Biochemist: Let's start with the surface this binder covers. The target is a PilZ domain-containing protein from Leptospira, and the binder is an 83-residue minibinder. Here are the two sequences.

Target sequence: MADSKQSIFSDSYSKYGGAKQKRKDARVKLDVPCTVELVKTKTGPVTGHLSDLGTGGLAFQTTAIFYEGDHVKIQFSLNQNPLEIMGTVHRTAGKTTSVIFKPLAASEHQIVQEFIHKHYFDPKLKK

Starting binder sequence: SVASLSLAEVLRRAAEMKRFHDEVNRRIDEVLAKLAKVKAAGKEGSAEGKALQEELSELYDMNFFSHNMMKQYDARYNALMAQ

A model of the two together, with the target as the first chain:
């Protein structure tokens, strides 16, 4: 009685722990220009390129130096949709800086989610 | 958005995503079997072993994404049935 709702899928689908286990979000590889700016300082924006993207975070490459805990504003476009996303630097390794997002607004989340969907289902992008 | 899909649209997207999810899982099985052979041969650090590990990582991302989308389609379906 408590579980009156039904799944539209006839069988179990969590074979490899694709449900909520140790994974945070799916990431797709990409090469998209971006600008990154420290929120609290007078340093101007620096340029870089996104190297991966998910709904919970991204990584970008730049010659500029960022430190764990830095609050950043990141601007880029996906499928002609400009995005301005806030986040916190989680890790740096060489030229790569990883960022965990401040929770995305629903519209931002949809733009990123649709981009990832297209990435997996667009034959041109799958190669 | 998923929240605005019609019943027909959600069913179509769910079926497509299920097929994708099943294919991803089948490929994970294949890659795991190949990695087991590479490990038995002591070749995990070889170019082949590293390429397989990278492919597996990508497949796990695809598995996670498709699973999450299936949950969203399920939730939308249930919302439509409750109206």
């Amino acid at each position: 009685m408590a579980d009156s709702k039904q799944s539209i899928f006839s069988d179990s689908y969590s074979k490899y722990g694709g449900a909520k286990q140790k994974r945070k979000d799916a990431r797709v590889k990409l090469d998209v220009p971006c600008t990154v700016e420290l929120v609290k300082t007078k340093t101007g924006p620096v340029t870089g390129h996104l190297s991966d993207l998910g709904t919970g975070g991204l990584a970008f490459q730049t010659t500029a130096i960022f430190y764990e805990g830095d609050h950043v504003k990141i601007q880029f476009s996906l499928n002609q949709n400009p995005l301005e996303i806030m986040g916190t630097v989680h890790r740096t390794a060489g030229k790569t800086t990883s960022v965990i997002f401040k929770p995305l607004a629903a519209s931002e989340h949809q733009i990123v989610q649709e981009f990832i969907h297209k990435h997996y289902f667009d034959p041109k992008l799958k190669k | 958005s998923v929240a605005s899909l019609s019943l027909a649209e959600v069913l179509r997207r769910a079926a497509e995503m299920k097929r994708f999810h099943d294919e991803v899982n089948r490929r994970i099985d294949e890659v795991l079997a190949k990695l087991a052979k590479v490990k038995a041969a002591g070749k995990e650090g070889s170019a082949e072993g590293k390429a397989l590990q990278e492919e597996l990582s990508e497949l796990y991302d695809m598995n996670f994404f498709s699973h999450n989308m299936m949950k969203q389609y399920d939730a939308r379906y249930n919302a439509l049935m409750a109206q």

Structural biologist: The binder lies against two parts of the target. One is the N-terminal stretch from Ser4 to Lys29, which offers Ile8, Phe9, Tyr13 and Tyr16 alongside serines and charged residues. The other is a C-terminal helix presenting Gln113, Ile116, His117, Tyr120 and Phe121. Two binder helices make most of the contacts. Bear in mind that every structure and outcome we discuss is a model's prediction; none has been measured.

Biochemist: Take F65L, in the binder's helix 2. Does it raise, lower or preserve binding to the target?

Structural biologist: It is predicted to lower it, by a large margin, so Phe65 stays. In the parent sequence, Phe65 packs against the target's Ile116, His117 and Tyr120. The model can't place Leu65 with confidence. Leucine is greasy but smaller and not aromatic, so it probably fills this mostly aromatic site less well.

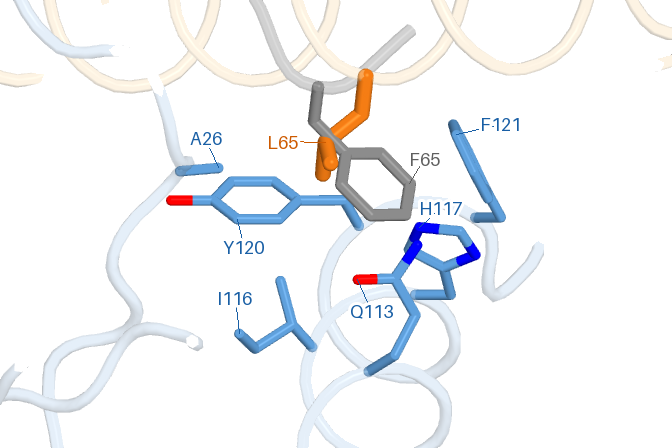
F65L, with the old side chain in gray, the new one in orange and target residues including Ile116, His117 and Tyr120 in blue. Throughout, dashed lines are the polar contacts of just the one model drawn; the text follows the consensus of the predictions, so the two can differ.

Biochemist: What is the outcome of the same swap one position earlier, F64L?

Structural biologist: A predicted improvement, and a plain one, so Leu64 joins the parent sequence. Phe64 lies across the target's Arg23, Lys24, Asp25 and Ala26, while Leu64 keeps only Asp25 and Ala26. The binder's Asp61 also lets go of Ala26, but its Asn68 gains a hydrogen bond to the backbone of Lys24. Perhaps the smaller side chain simply suits this polar, charged edge better.

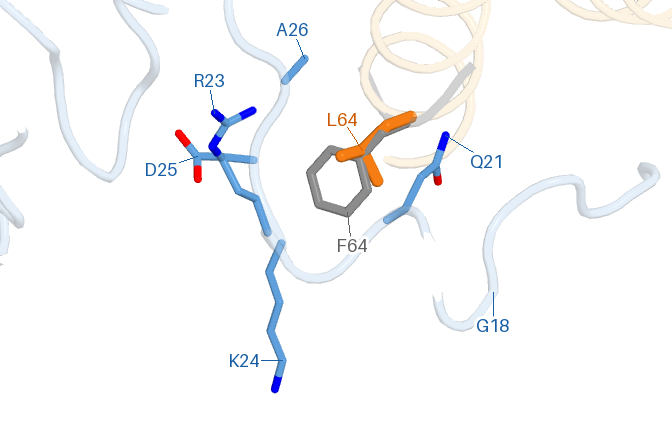
F64L beside the target's Arg23, Lys24, Asp25 and Ala26.

Biochemist: Back to position 65, this time keeping the ring. Which way does affinity move with F65Y?

Structural biologist: Sharply downward, according to the prediction, and Phe65 is retained. Yet Tyr65 still packs on Ile116, His117 and Tyr120, reaches Ala26 and Phe121 as well, and hydrogen-bonds to His117. Against that, the binder's Met69 and Gln72 both lose their contacts with Gln113. The added hydroxyl is polar, and may cost more in this largely greasy site than its hydrogen bond returns.

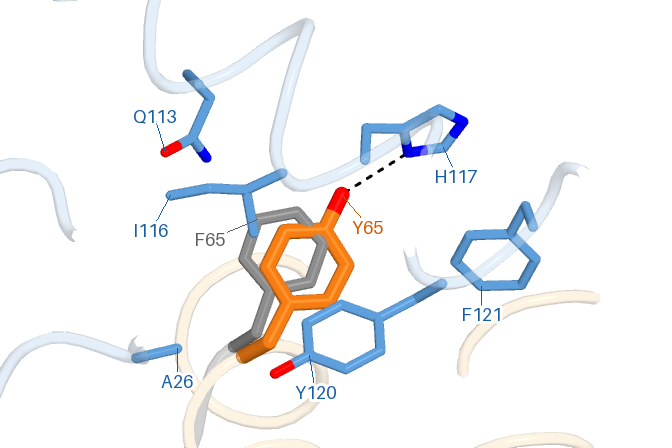
F65Y among the target's Ala26, Ile116, His117, Tyr120 and Phe121.

Biochemist: Now a pair: E16G in helix 1 + F65L in helix 2. Does this variant bind less well than the parent sequence?

Structural biologist: Yes, much less well by prediction, and neither substitution is kept. Glu16 packs on the target's Phe121, and glycine has no side chain to do that. Neither new residue is positioned reliably. F65L was already badly unfavorable by itself in the original background, so this pair can't tell us what E16G contributes.

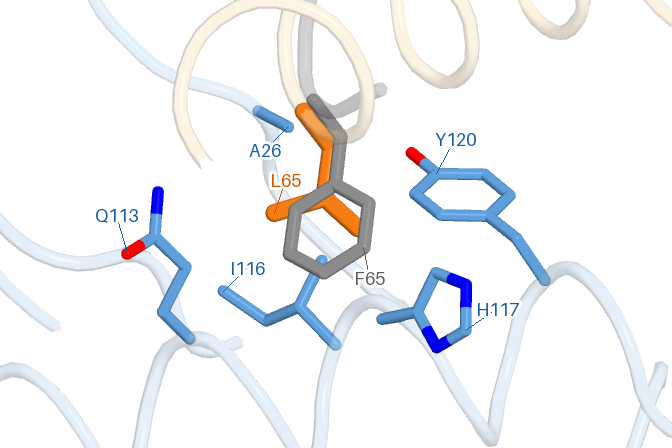
Leu65 from the E16G + F65L variant, near the target's Ile116, His117 and Tyr120.

Biochemist: If S1T + A14Y went into the binder, one in the N-terminal loop and one in helix 1, would the complex be more or less stable?

Structural biologist: About equally stable, the model expects, so the parent sequence doesn't change. Ser1 makes only a marginal contact with the target's Gln110, which Thr1 firms up. Ala14 sits on Ile8 and Phe9, and Tyr14 holds on to Phe9 alone. Elsewhere, Lys18 loses Phe9, and Asp74 loses its packing on Ser7 and its hydrogen bond to the backbone of Ile8. Gains and losses may roughly cancel, but the pair doesn't show which substitution does what.

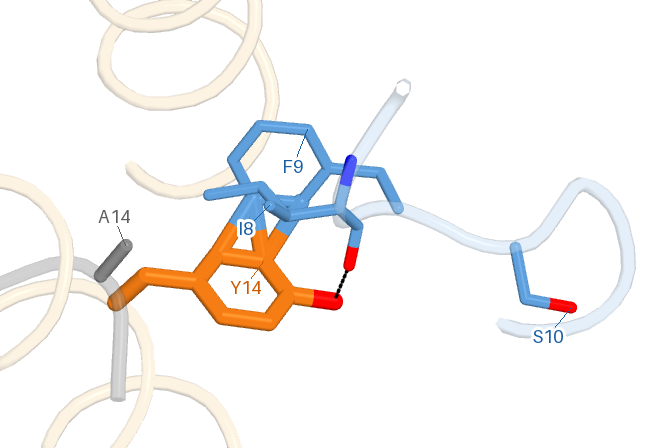
A14Y facing the target's Ile8, Phe9 and Ser10.

Biochemist: Does E16S + Y60T, spanning both helices, make this a better binder?

Structural biologist: No, a much worse one in the prediction, and both are dropped. Glu16 loses its place on Phe121. Tyr60, in helix 2, packs on the target's Tyr16, Lys20 and Gln21, and its own backbone hydrogen-bonds to Gln21. The model is unsure where either replacement goes. Both are smaller than what they replace, but the blame can't be divided from this variant.

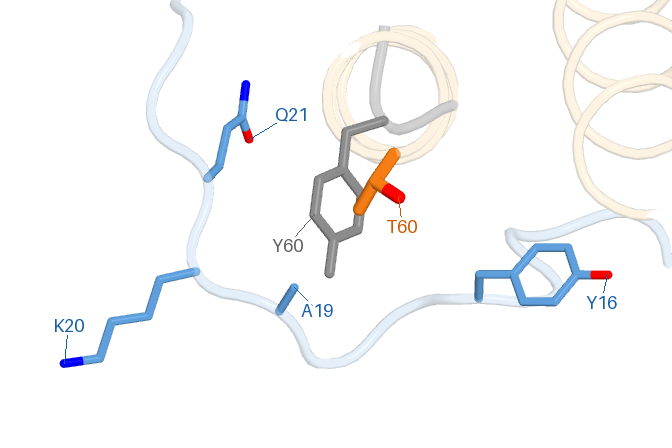
Y60T near the target's Tyr16, Ala19, Lys20 and Gln21.

Biochemist: Then test position 16 by itself. Does E16T raise, lower or preserve binding?

Structural biologist: It lowers it, with a large predicted loss, so Glu16 remains. This time no second substitution shares the blame. Thr16 has no dependable position against Phe121. Threonine is shorter than glutamate and uncharged, and either difference could matter.

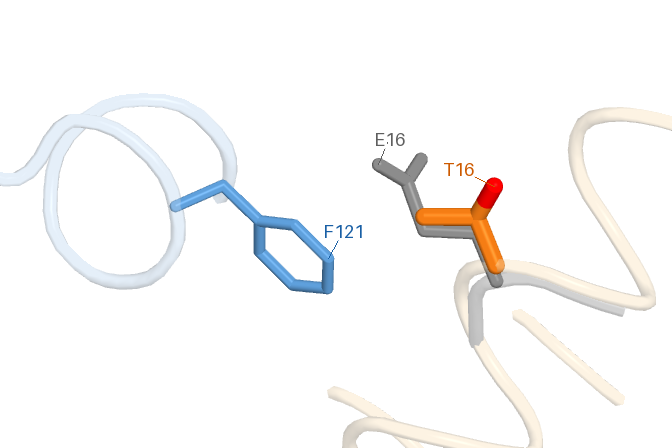
E16T, laid onto the earlier design's pose, with the target's Phe121.

Biochemist: And E16I, which puts a greasier side chain opposite that phenylalanine? What's the outcome?

Structural biologist: A large predicted reduction, and again Glu16 stays. Greasiness doesn't rescue the site, and Ile16 isn't confidently placed either. What threonine and isoleucine both lack is glutamate's negative charge, so the charge probably matters here. The one listed contact, packing on Phe121, doesn't show why.

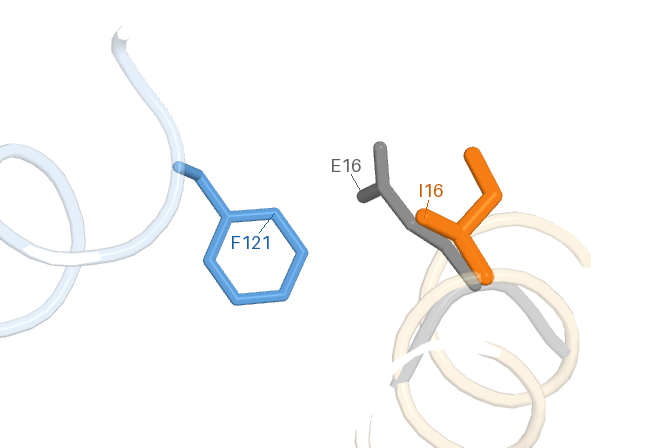
E16I, laid onto the earlier design's pose, with the target's Phe121.

Biochemist: Which direction does affinity take with N63P + F65I, both in helix 2?

Structural biologist: Steeply downward in the prediction, so the parent sequence keeps Asn63 and Phe65. Asn63 packs on the target's Tyr16, and Phe65 covers Ile116, His117 and Tyr120; neither replacement settles into a trustworthy position. Proline tends to disrupt helices, and isoleucine lacks the aromatic ring. Either could be responsible, and the pair doesn't separate them.

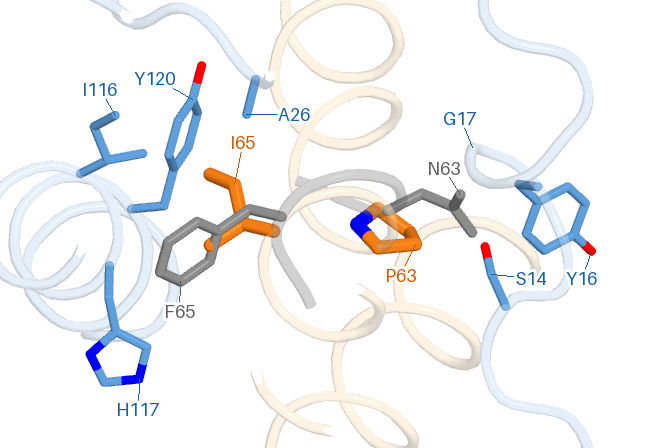
N63P and F65I, with target residues including Tyr16, Ile116, His117 and Tyr120.

Biochemist: Does the N25H variant, changed in helix 1, bind less well than the parent sequence?

Structural biologist: Yes, plainly less well by prediction, so Asn25 stays. That is despite a wider footprint: Asn25 packs on the target's Tyr16, whereas His25 touches Tyr13, Lys15 and Tyr16. The only listed loss is Ala14's packing on Ile8. The contacts don't really account for the result.

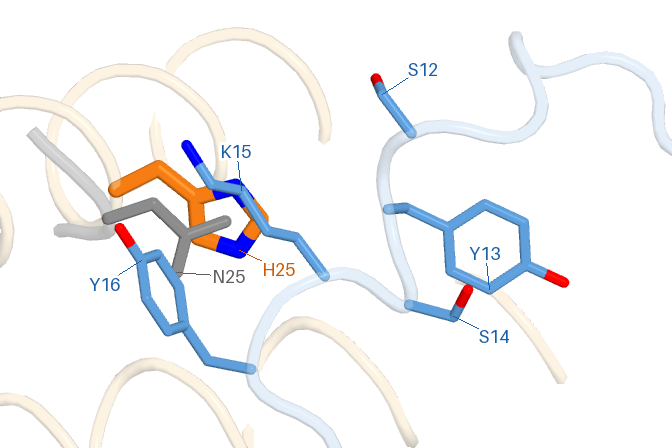
N25H beside the target's Tyr13, Lys15 and Tyr16.

Biochemist: With V2A, in the N-terminal loop, would the complex be more or less stable?

Structural biologist: Far less stable, the model predicts, and Val2 is kept. Yet Val2 only grazes the target's Gln113, and Ala2 has no lasting contact at all. Losing so slight a touch doesn't explain so large a drop.

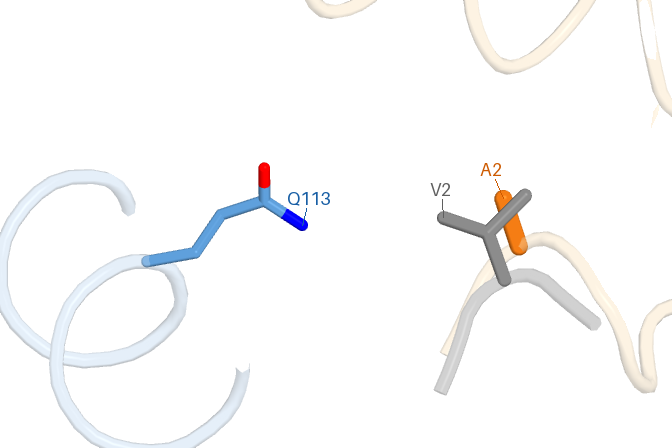
V2A near the target's Gln113.

Biochemist: Does L11Y + K18Q, both in helix 1, make a better binder?

Structural biologist: Yes, plainly better in the prediction, and both substitutions enter the parent sequence. Leu11 packs on the target's Ile8, a contact Tyr11 doesn't hold. Lys18 packs on Phe9; Gln18 does too, and adds hydrogen bonds to Ser10, to its backbone, and to Ser12. The binder's Asp22 also picks up a hydrogen bond to Ser12, and its Tyr73 packs on Phe9. A neutral, polar glutamine plausibly suits these serines, but the two substitutions were never tried apart, so neither earns the credit alone.

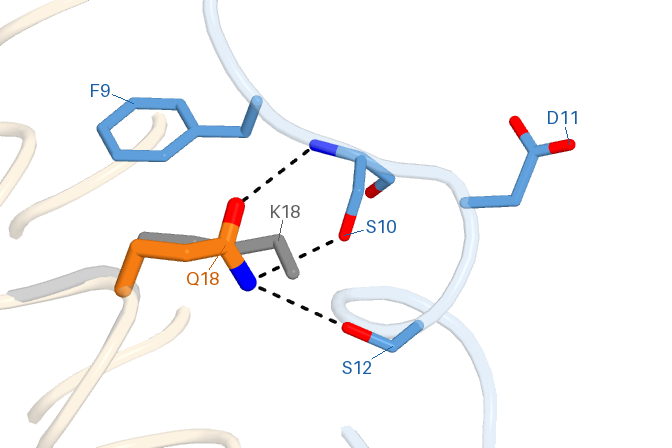
K18Q with the target's Phe9, Ser10, Asp11 and Ser12.

Biochemist: In that new background, does N25H + D61N raise, lower or preserve binding?

Structural biologist: It preserves it, as far as the model can tell, so neither change is adopted. Asn25 now hydrogen-bonds to the backbone of Ser12; His25 gives that up and packs on Lys15 and Tyr16. In helix 2, Asp61 has a salt bridge with the target's Arg23. Asn61 trades it for packing on Ala26 and hydrogen bonds to Tyr120 and the backbone of Arg27. Gln18 and Asp22 lose their bonds to Ser12, while Arg13 gains a salt bridge with Glu114. New contacts may offset the old.

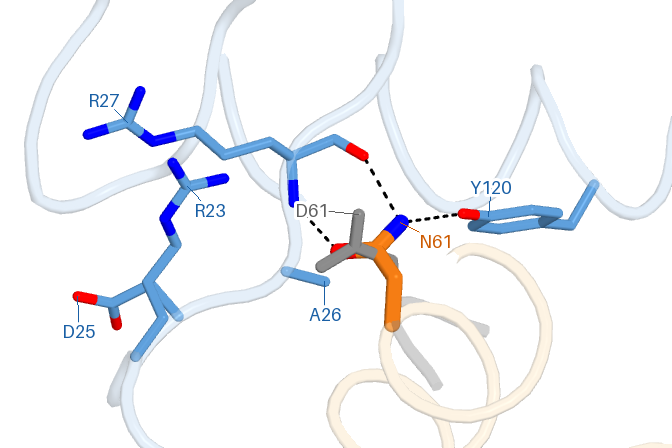
D61N near the target's Arg23, Ala26, Arg27 and Tyr120.

Biochemist: What's the outcome of N25H + Y77F, the second being in helix 2?

Structural biologist: No meaningful shift is predicted, and the parent sequence stands. His25 behaves as before, with the same losses at Ser12. Tyr77 packs on the target's Ile8; Phe77 keeps that and adds Gln6. Both are aromatic, which may be why the swap is tolerated.

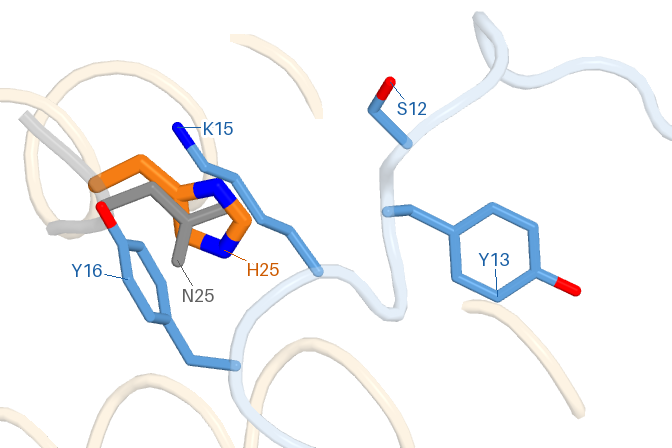
N25H, from the N25H + Y77F variant, with the target's Ser12, Lys15 and Tyr16.

Biochemist: Which way does affinity move with A14W, in helix 1?

Structural biologist: Downward, a plain predicted loss, so Ala14 stays. Trp14 still packs on Ile8 and Phe9, but Gln18 loses Phe9 and its hydrogen bonds to Ser10. New contacts, such as the binder's His67 bonding to Asp11, don't make up for it. Tryptophan is much larger than alanine and probably crowds Gln18.

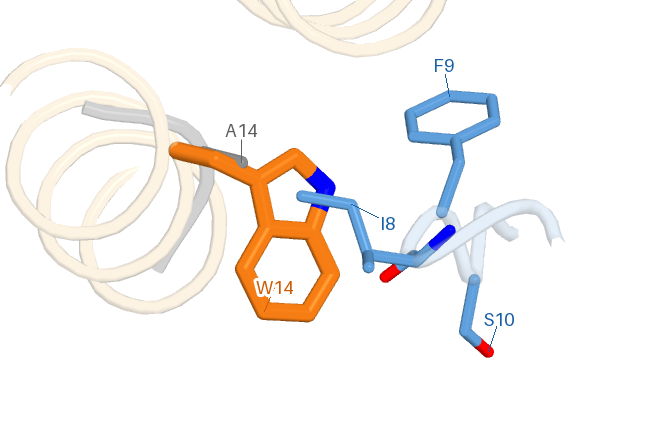
A14W against the target's Ile8, Phe9 and Ser10.

Biochemist: And N25H alone in this background: does it bind less well than the parent sequence?

Structural biologist: No, just as well by prediction, though with no gain to justify keeping it. His25 swaps the bond to Ser12's backbone for packing on Lys15, and Gln18 and Asp22 again lose Ser12. Since N25H is neutral here by itself, D61N and Y77F probably added little in either direction. Why it was harmful in the earlier background isn't clear from the contacts.

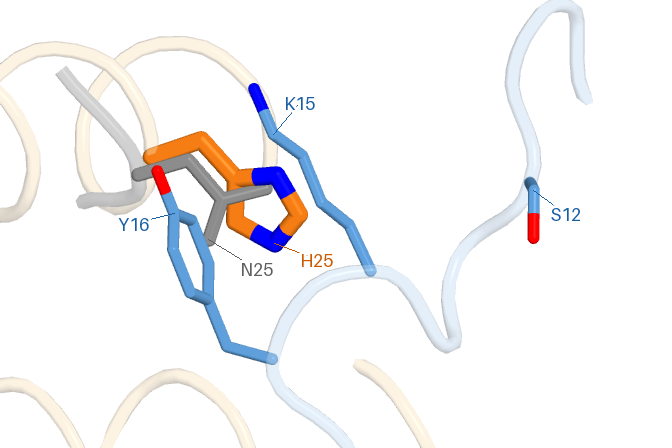
N25H with the target's Ser12, Lys15 and Tyr16.

Biochemist: So which design comes out on top?

Structural biologist: The one carrying L11Y, K18Q and F64L, predicted to bind far better than the starting design.

Best design sequence: SVASLSLAEVYRRAAEMQRFHDEVNRRIDEVLAKLAKVKAAGKEGSAEGKALQEELSELYDMNLFSHNMMKQYDARYNALMAQ

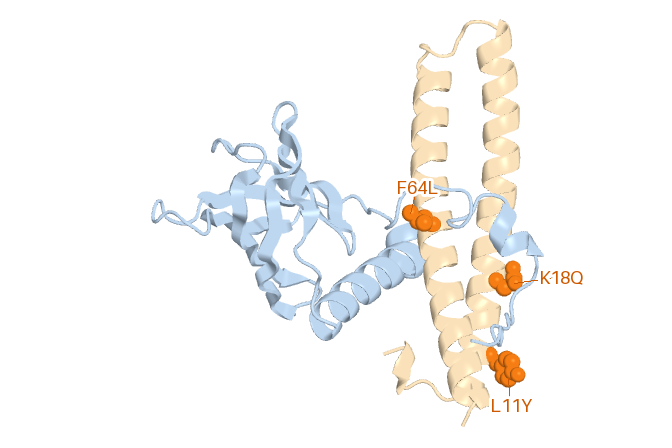
The whole complex, target in pale blue and binder in pale orange, with the side chains that differ from the start as orange spheres.

Biochemist: What, then, does this target want from a binder?

Structural biologist: The predictions favor phenylalanine at 65, facing Ile116, His117 and Tyr120. Leucine and tyrosine each fail there alone, and isoleucine fails alongside N63P. They favor glutamate at 16, by Phe121, since neither a small polar nor a greasy residue replaces it. Val2 is also worth keeping, for reasons the contacts don't reveal.

Along Arg23 to Ala26, leucine at 64 is preferred to phenylalanine. Near Ser10 and Ser12, glutamine at 18 looks well matched, though its benefit is proven only together with Tyr11. Position 14 is best left small: tryptophan hurts, while tyrosine, tried only with S1T, is neutral. Position 25 takes asparagine or histidine in the final background, but histidine brings no gain. Asn61 and Phe77 seem tolerated, each seen only with His25.

What to avoid is trimming or adding polarity at 65, removing the charge at 16, and bulk at 14. Tyr60 and Asn63 are safer left alone, though their replacements were only tested beside other harmful or suspect changes. Whether any of these designs truly binds remains unknown.